The binder covered a largely β-stranded surface of NosD, a nitrous oxide reductase family maturation protein from an unclassified Candidatus Accumulibacter. That surface comprised a strand near the N-terminus of the target sequence and a group of strands and loops near its C-terminus, offering backbone for hydrogen bonding alongside leucine and isoleucine side chains.

Target sequence, possibly one domain of the protein: MPVAAIREPGLILRLRPPLLRPARALLVAALLAALLSPLHATRAAAVPPPLQTWVDLTPTSGTLGAPLGVYAGPVVISRPIAIDGRGQITVDGGGKGTVVTLRASGVTLRGLHLKHSGDSHDGIDSGLLIENGSHNMIENNVIDNVLFGITLQG

Starting design, a 92-residue minibinder: MATIRVRLADLPDGDYPYSIKDAEGKRRPIVLSKEGDTLFIAFIPDEGLPSIEIDRDEDGTITIEVDDVEELSEEEAEEALAAYRERLRRRR

Backbone model:
Amino acid sequence: MPVAAIREPGLILRLRPPLLRPARALLVAALLAALLSPLHATRAAAVPPPLQTWVDLTPTSGTLGAPLGVYAGPVVISRPIAIDGRGQITVDGGGKGTVVTLRASGVTLRGLHLKHSGDSHDGIDSGLLIENGSHNMIENNVIDNVLFGITLQG
Amino acid sequence: MATIRVRLADLPDGDYPYSIKDAEGKRRPIVLSKEGDTLFIAFIPDEGLPSIEIDRDEDGTITIEVDDVEELSEEEAEEALAAYRERLRRRR
């Protein structure tokens, strides 16, 4: 039962400087993006567009160039790419499955809001699932309304 | 400002609760749940603004960096584990 016992043998606690979190800037930026895109809102109540389209257009070692806003998952990333949503890109899983899956090494995911996974334990429904990859950098993401926050498999 | 390093091969299966500081600066529990080759990082409750940085190297060592991490009291740990296990039971 005591959690302290898990420090041995494979768990090492280390200190490092905290990263700055622009939580308030996130809210303001999201509101500004919504206000600056009124023509895109003319399809209100429509399902958000898939982020996968933009992932598929991003070359290996490239940076995703999707406009700020809300996108539908699921997303599967099979190449080393970088995504920096700057706190202003949301990926909504729609309550089904895993929101984002990494099937590559060398992926950078930062500044994303991942939400609304499925709730299947057998499906390992997660906000973020990382399969068998190394050197994936996950930083400054917001993950909520998910069964598992982040899952590492392999 | 803390780093949790986990070598999955060396970590026994089980549920390991910690207290972290989320992106809003509030303390909250997380549960690291080891099942075979899989490490689950569950947020308690299942909503929130985690401030977590994760990397895995080629030898399977996972580095989890958070703004702050503390051990939970025995009572807090029991509550976090109970909430985690109930989530899994109710979701099935």

All structures and binding effects described here were computed, and would need confirming by experiment. At the start, the binder's first strand paired with the target around I12 and R14, its fourth strand with target G149 to L152, and its fifth with target H135 to I138. Its helix rested against target L147 and F148. In each round, a script introduced mutations into the current lead, the best design up to that point.

Round 1 tested I62L, which did essentially nothing to predicted binding relative to the starting design. Isoleucine and leucine at this position in the binder's sixth strand both rested against target L152, suggesting that either shape suited the hydrophobic contact. The pose shifted, and binder M1 and T3 lost their backbone hydrogen bonds to target R16 and R14. The starting design remained the current lead.

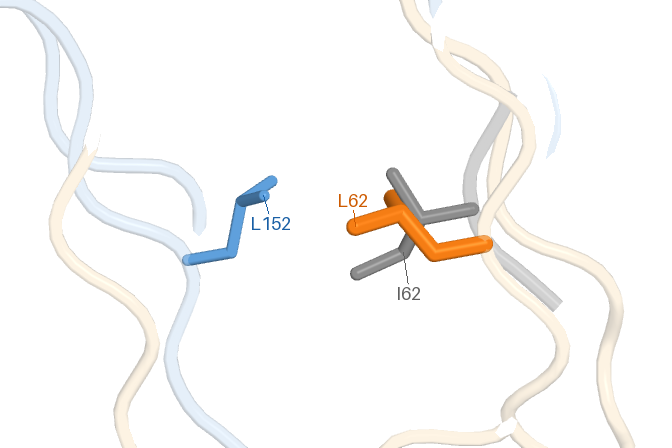
I62L beside target L152, with the old side chain in gray, the new one in orange and the target in blue. Each close-up shows one of several predicted models, with close polar atoms joined by dashes; the text counts only contacts that most of the models share.

For the E53Y+D67F variant in round 2, the predicted strength of binding shrank, and the pair was dropped. In the fifth strand, binder E53 had lain against the like-charged target E139, whereas the tyrosine leaned on target M137. Binder loop residue D67 gave up a salt bridge to target R21, and the phenylalanine found no lasting partner. That loss may have outweighed any relief of repulsion, although the pose also moved and neither mutation was tested alone.

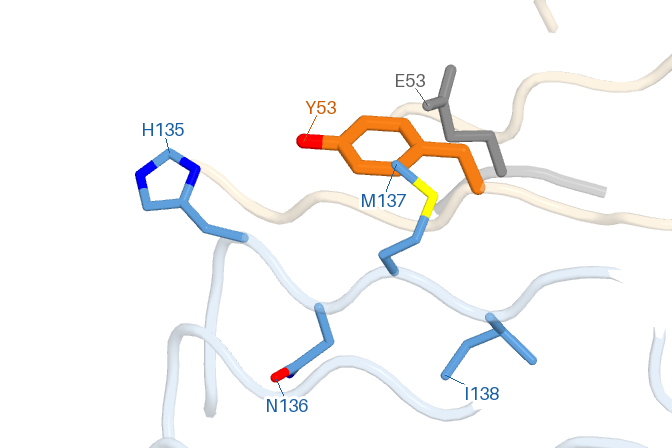
E53Y near target H135 to I138, with the old binder overlaid on the new pose.

Relative to the current lead, Y16P in round 3 was predicted to strongly disfavor complex formation, and it was rejected. The second-strand tyrosine had made no consistent target contact, while the proline touched target R7. Elsewhere, binder F43, Y84 and R87 lost interactions with target I143, F148 and L147, respectively. Proline lacks an amide hydrogen and restricts the backbone, so it may have distorted the binder's own sheet.

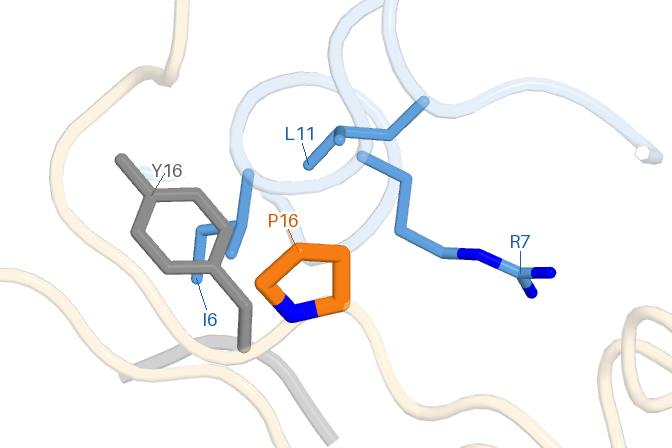
Y16P with target I6, R7 and L11.

According to the structural model, A23D in round 4 decreased binding to the target, so the alanine stayed. This binder loop position went from having no regular contact to grazing target L27 and V28, nonpolar neighbors that offer a carboxylate little. Binder I41 also lost its backbone hydrogen bond to target G149, and binder F43 left target I143 and G149. The cost may therefore have been partly indirect, despite contacts gained on other strands.

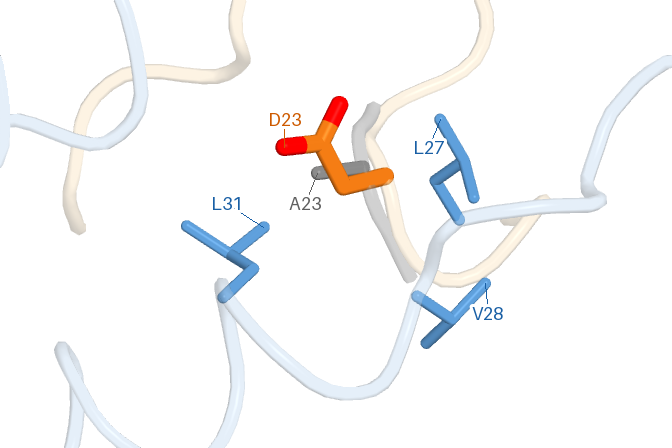
A23D near target L27, V28 and L31, with the old binder overlaid on the new pose.

In the R5S+E58V+E71I+E74R variant of round 5, the modelled interaction was weakened, and the set was discarded. Serine at binder position 5 kept the first strand's backbone hydrogen bond to target I12 and removed a positive charge near target R14. In the binder's loops, V58 lost a faint contact with target S134 and H135, while I71 brushed target A5 and L13. Helix position 74 stayed out of contact. Binder M1 and Y84 came away from target R16 and F148, but no single mutation could be blamed.

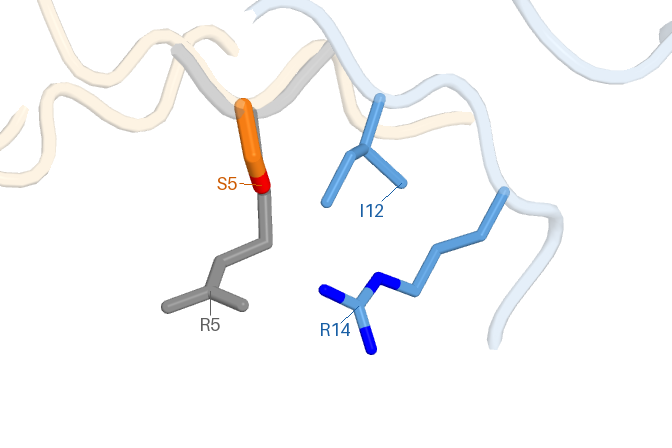
R5S alongside target I12 and R14.

What D55Y did in round 6 was sharply reduce predicted binding, leaving the current lead unchanged. The fifth-strand aspartate had hydrogen-bonded to the backbone of target H135. Tyrosine lay against target S134 and H135 without making that bond, and binder M1 and F43 lost contacts farther away. A short hydrogen-bond acceptor apparently suited this site better than a bulky ring.

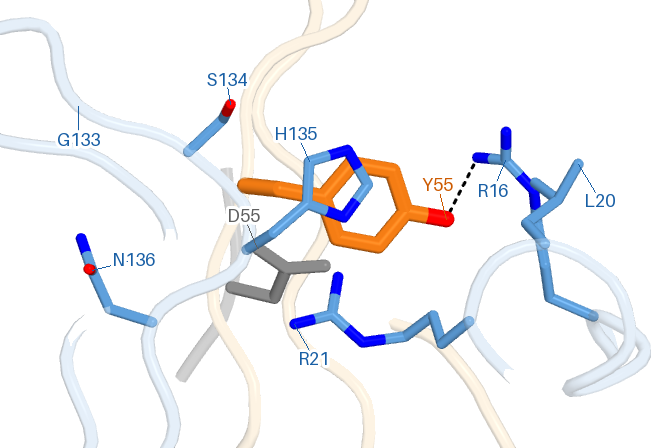
D55Y among target R16, L20, R21 and G133 to N136.

For the A42N variant in round 7, the computed strength of binding grew, and it became the current lead. Alanine in the binder's fourth strand had only skimmed target G149, whereas asparagine formed a hydrogen bond to that residue's backbone. Glycine leaves its backbone accessible, and a small amide reaching it plausibly explained the gain, even though binder Y84 lost contact with target F148.

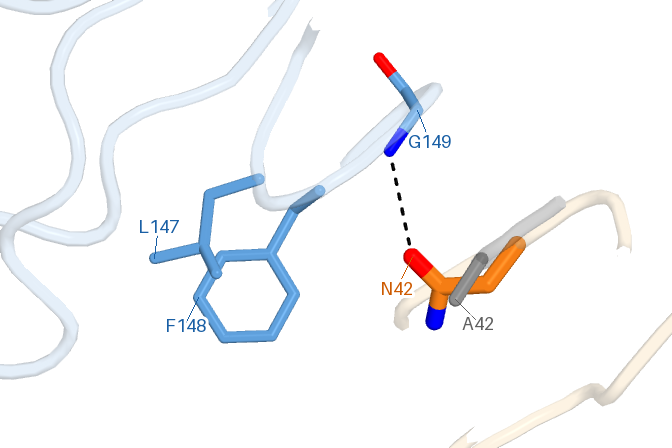
A42N next to target L147, F148 and G149.

Relative to the current lead, P50A+R56Q in round 8 seemed to leave modelled complex formation unaffected, and it was not adopted. Binder loop residue 50, previously just within reach of target N141, now made backbone hydrogen bonds with target N140 and N141. In the fifth strand, glutamine kept only light contacts where binder R56 had bonded to the backbone of target H135 and Q153. The gain and the loss may have cancelled.

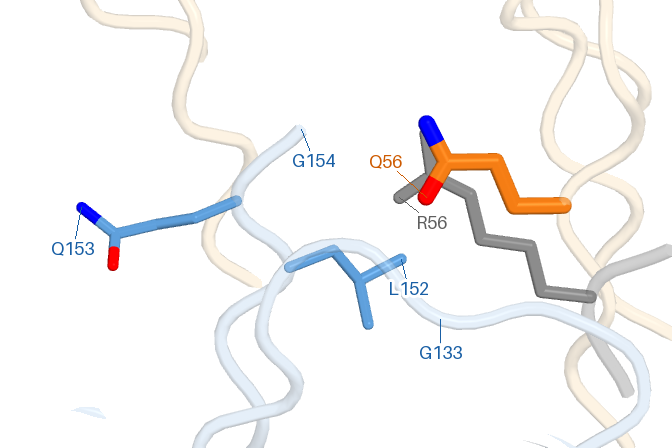
R56Q with target G133, L152, Q153 and G154.

According to the structural model, T38H in round 9 left binding about the same, and threonine was retained. In the binder's fourth strand, threonine had rested on target Q153, and histidine extended that contact to target T151. Covering more of these polar side chains brought no evident benefit.

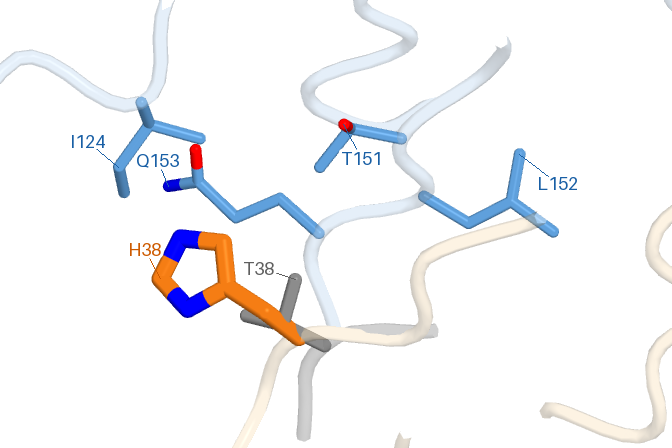
T38H near target I124 and T151 to Q153.

In the I41L variant of round 10, the predicted interaction was preserved, and the current lead stood. Leucine in the fourth strand kept both the side-chain contact and the backbone hydrogen bond with target I150, but lost the bond to target G149. As the pose shifted, binder L49 engaged target N141 and I150. The site appeared to accommodate either aliphatic shape.

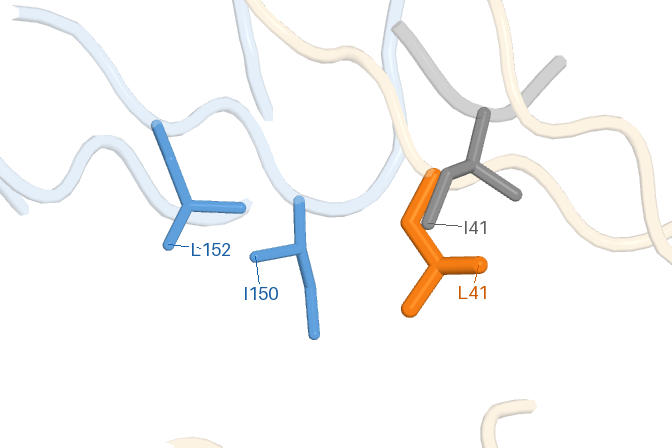
I41L beside target I150 and L152.

What G48R+I52M did in round 11 was improve predicted binding, and both mutations were carried forward. Binder loop residue G48 had only grazed target D144, whereas arginine hydrogen-bonded to target N140. In the fifth strand, methionine replaced isoleucine's glancing contacts by settling against target I138, with a backbone hydrogen bond to it as well. The pose moved, drawing binder L49 onto target N141 and I150 while binder I54 left the latter. A long polar side chain and a flexible hydrophobic one could each have helped, but their effects were not separated.

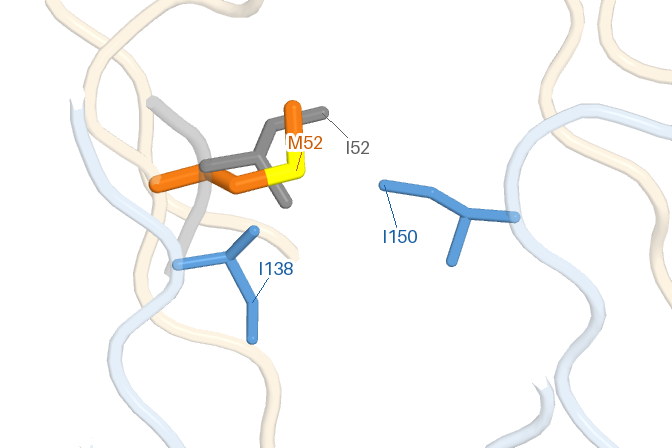
I52M with target I138 and I150, with the old binder overlaid on the new pose.

For the T3E+V6I+D10E+E71P variant in round 12, the expected strength of binding grew, making it the current lead. First-strand T3 had by then no stable target contact, but glutamate formed salt bridges with target R14 and R16 and a backbone hydrogen bond with the former. Binder I6 newly brushed target G10 and L11, binder E10 brushed target P9 and G10, and position 71 remained out of contact. Binder L11 and Y18 also gained contacts along this target segment. Charge pairing was the most visible explanation, though the credit belonged to the whole set.

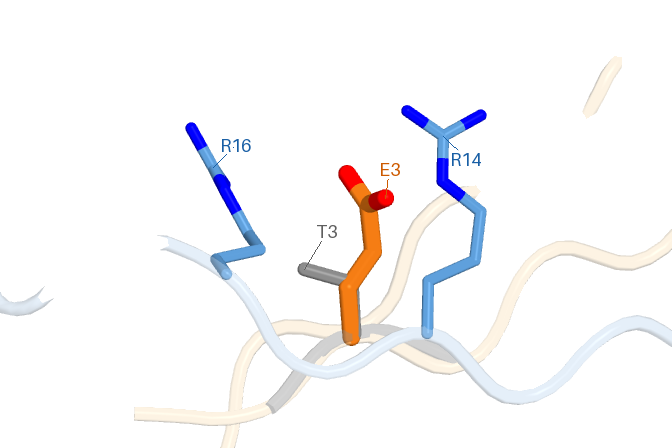
T3E near target R14 and R16, with the old binder overlaid on the new pose.

Relative to the current lead, R5E in round 13 was predicted to leave complex formation essentially unchanged, and it was not kept. Glutamate preserved the first strand's backbone bond to target I12, rested against that residue, and turned a like-charge approach to target R14 into a salt bridge. However, binder E53 lost a salt bridge to target R21, and binder R91 a hydrogen bond to target N145. With binder E3 already paired to target R14, another acid may have had little to add.

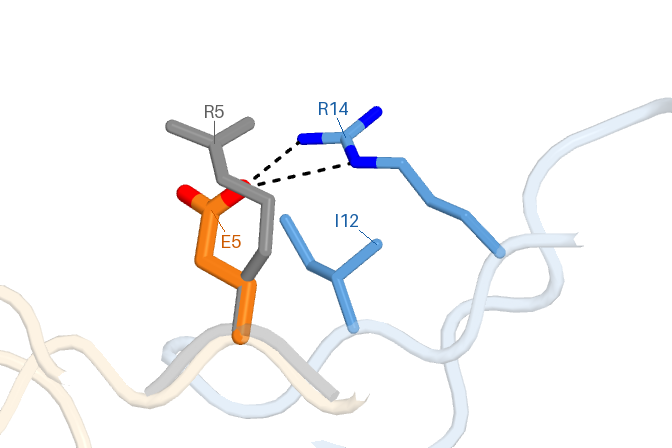
R5E alongside target I12 and R14.

According to the structural model, L49F+D67F in round 14 decreased binding, and both loop mutations were dropped. Binder L49 had nestled among target N141, I143 and I150, with a backbone hydrogen bond to the asparagine, which phenylalanine scarcely reached. Position 67 had no lasting contact before or after, and binder M52, L88 and R91 each lost an interaction. A poor fit of the rigid ring at 49 seemed likely, although a cost from D67F could not be excluded.

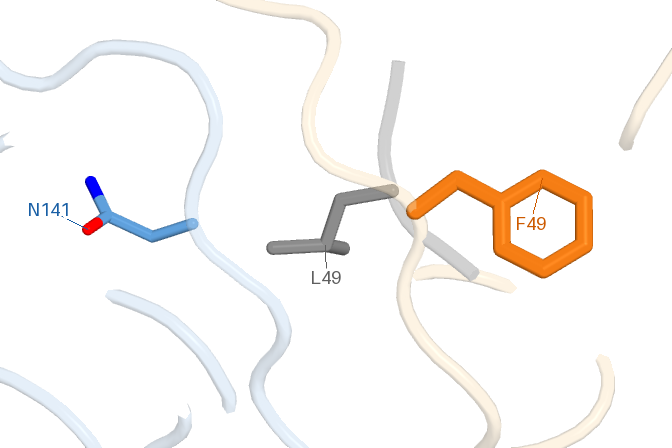
L49F beside target N141, with the old binder overlaid on the new pose.

In the Y18I variant of round 15, the computed interaction was strengthened, and this design took over as the current lead. Tyrosine in the binder's second strand had touched target L11 and L13, while isoleucine kept only the latter. Binder L11 and P12 gained contact with target E8, but binder M52 and E53 lost interactions with target I138 and R21. The contacts did not clearly explain the gain. A β-branched residue may have suited the strand and let its neighbors sit closer.

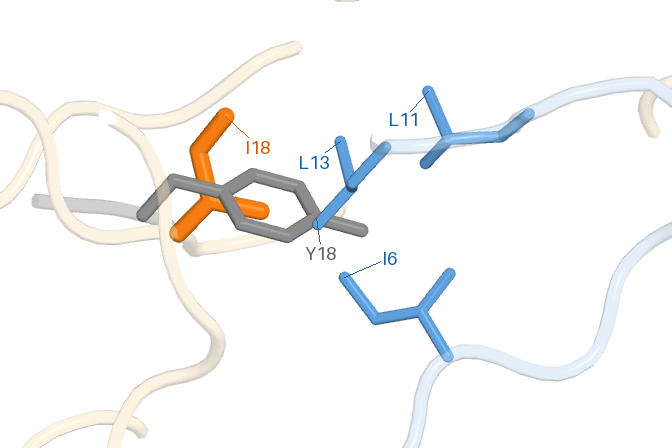
Y18I with target I6, L11 and L13.

The effect of R7A in round 16 was to reduce predicted binding, so arginine stayed. This binder loop residue kept its backbone hydrogen bond to target G10, and no other contact changed to account for the result. Longer-range electrostatics or support for the binder's own loop were possible causes.

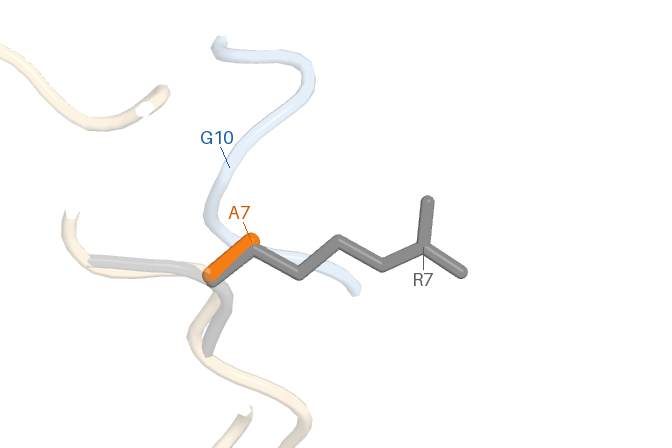
R7A next to target G10.

For the F40L+N42R+L72M+R87K variant in round 17, the predicted strength of binding shrank greatly, and the set was rejected. In the binder's fourth strand, leucine at 40 still met target F148 and T151 but no longer reached target I124. Arginine at 42 lay against target F148 and gave up the hydrogen bond to target G149. Binder loop position 72 remained out of contact, and K87 in the helix lost a light touch on target V146 and L147. Binder L88 and R91 also lost contacts with target H121 and D119. The fourth-strand losses were plausible contributors, but none of these mutations was isolated.

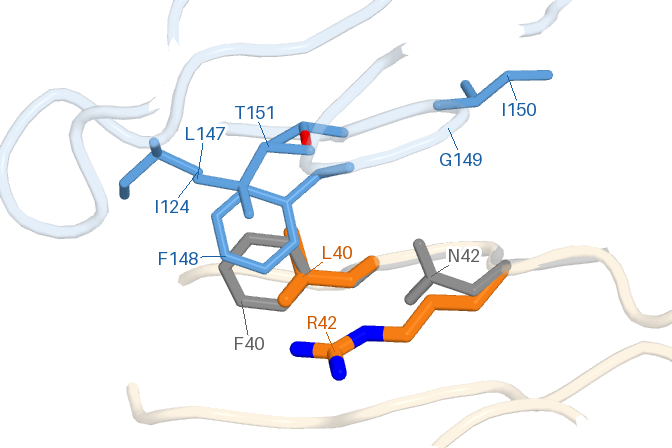
F40L and N42R among target I124 and L147 to T151.

The best design overall came from round 15 and carried T3E+V6I+D10E+Y18I+A42N+G48R+I52M+E71P. It was predicted to bind far better than the starting design, and its interface was modelled with confidence.

Final sequence: MAEIRIRLAELPDGDYPISIKDAEGKRRPIVLSKEGDTLFINFIPDERLPSMEIDRDEDGTITIEVDDVEPLSEEEAEEALAAYRERLRRRR

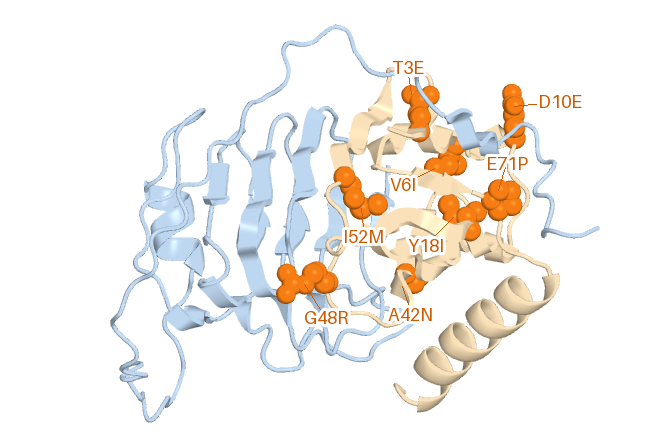
The whole final complex, with the target in pale blue, the binder in pale orange and side chains that differ from the start as orange spheres.

Taken together, the predictions favored a binder that paired backbone with backbone: binder positions 1, 3, 5 and 7 along target G10 to R16, positions 39 and 41 with target L152 and I150, and positions 49, 52 and 54 along target H135 to N141. Aliphatic side chains backed up that pairing, with binder I4, I18 and V69 on target L13, binder L49 on target I143, and binder I41, M52, I54 and I62 around target I150 and L152. Leucine served about as well at 41 and 62. Binder F40 spanned target I124, F148 and T151, while binder L88 and R91 held the target loops around H121 and L147.

Among polar residues, the predictions favored short hydrogen-bonding side chains at binder N42 and D55, facing the backbone of target G149 and H135, and arginine over alanine at binder position 7. An acid at 3 near target R14, arginine at 48 and methionine at 52 were favored as parts of combinations. The predictions argued against proline at binder position 16, aspartate at 23 and tyrosine at 55. Less certainly, because they came with other mutations, they also argued against phenylalanine at 49 or 67, leucine at 40 and arginine at 42.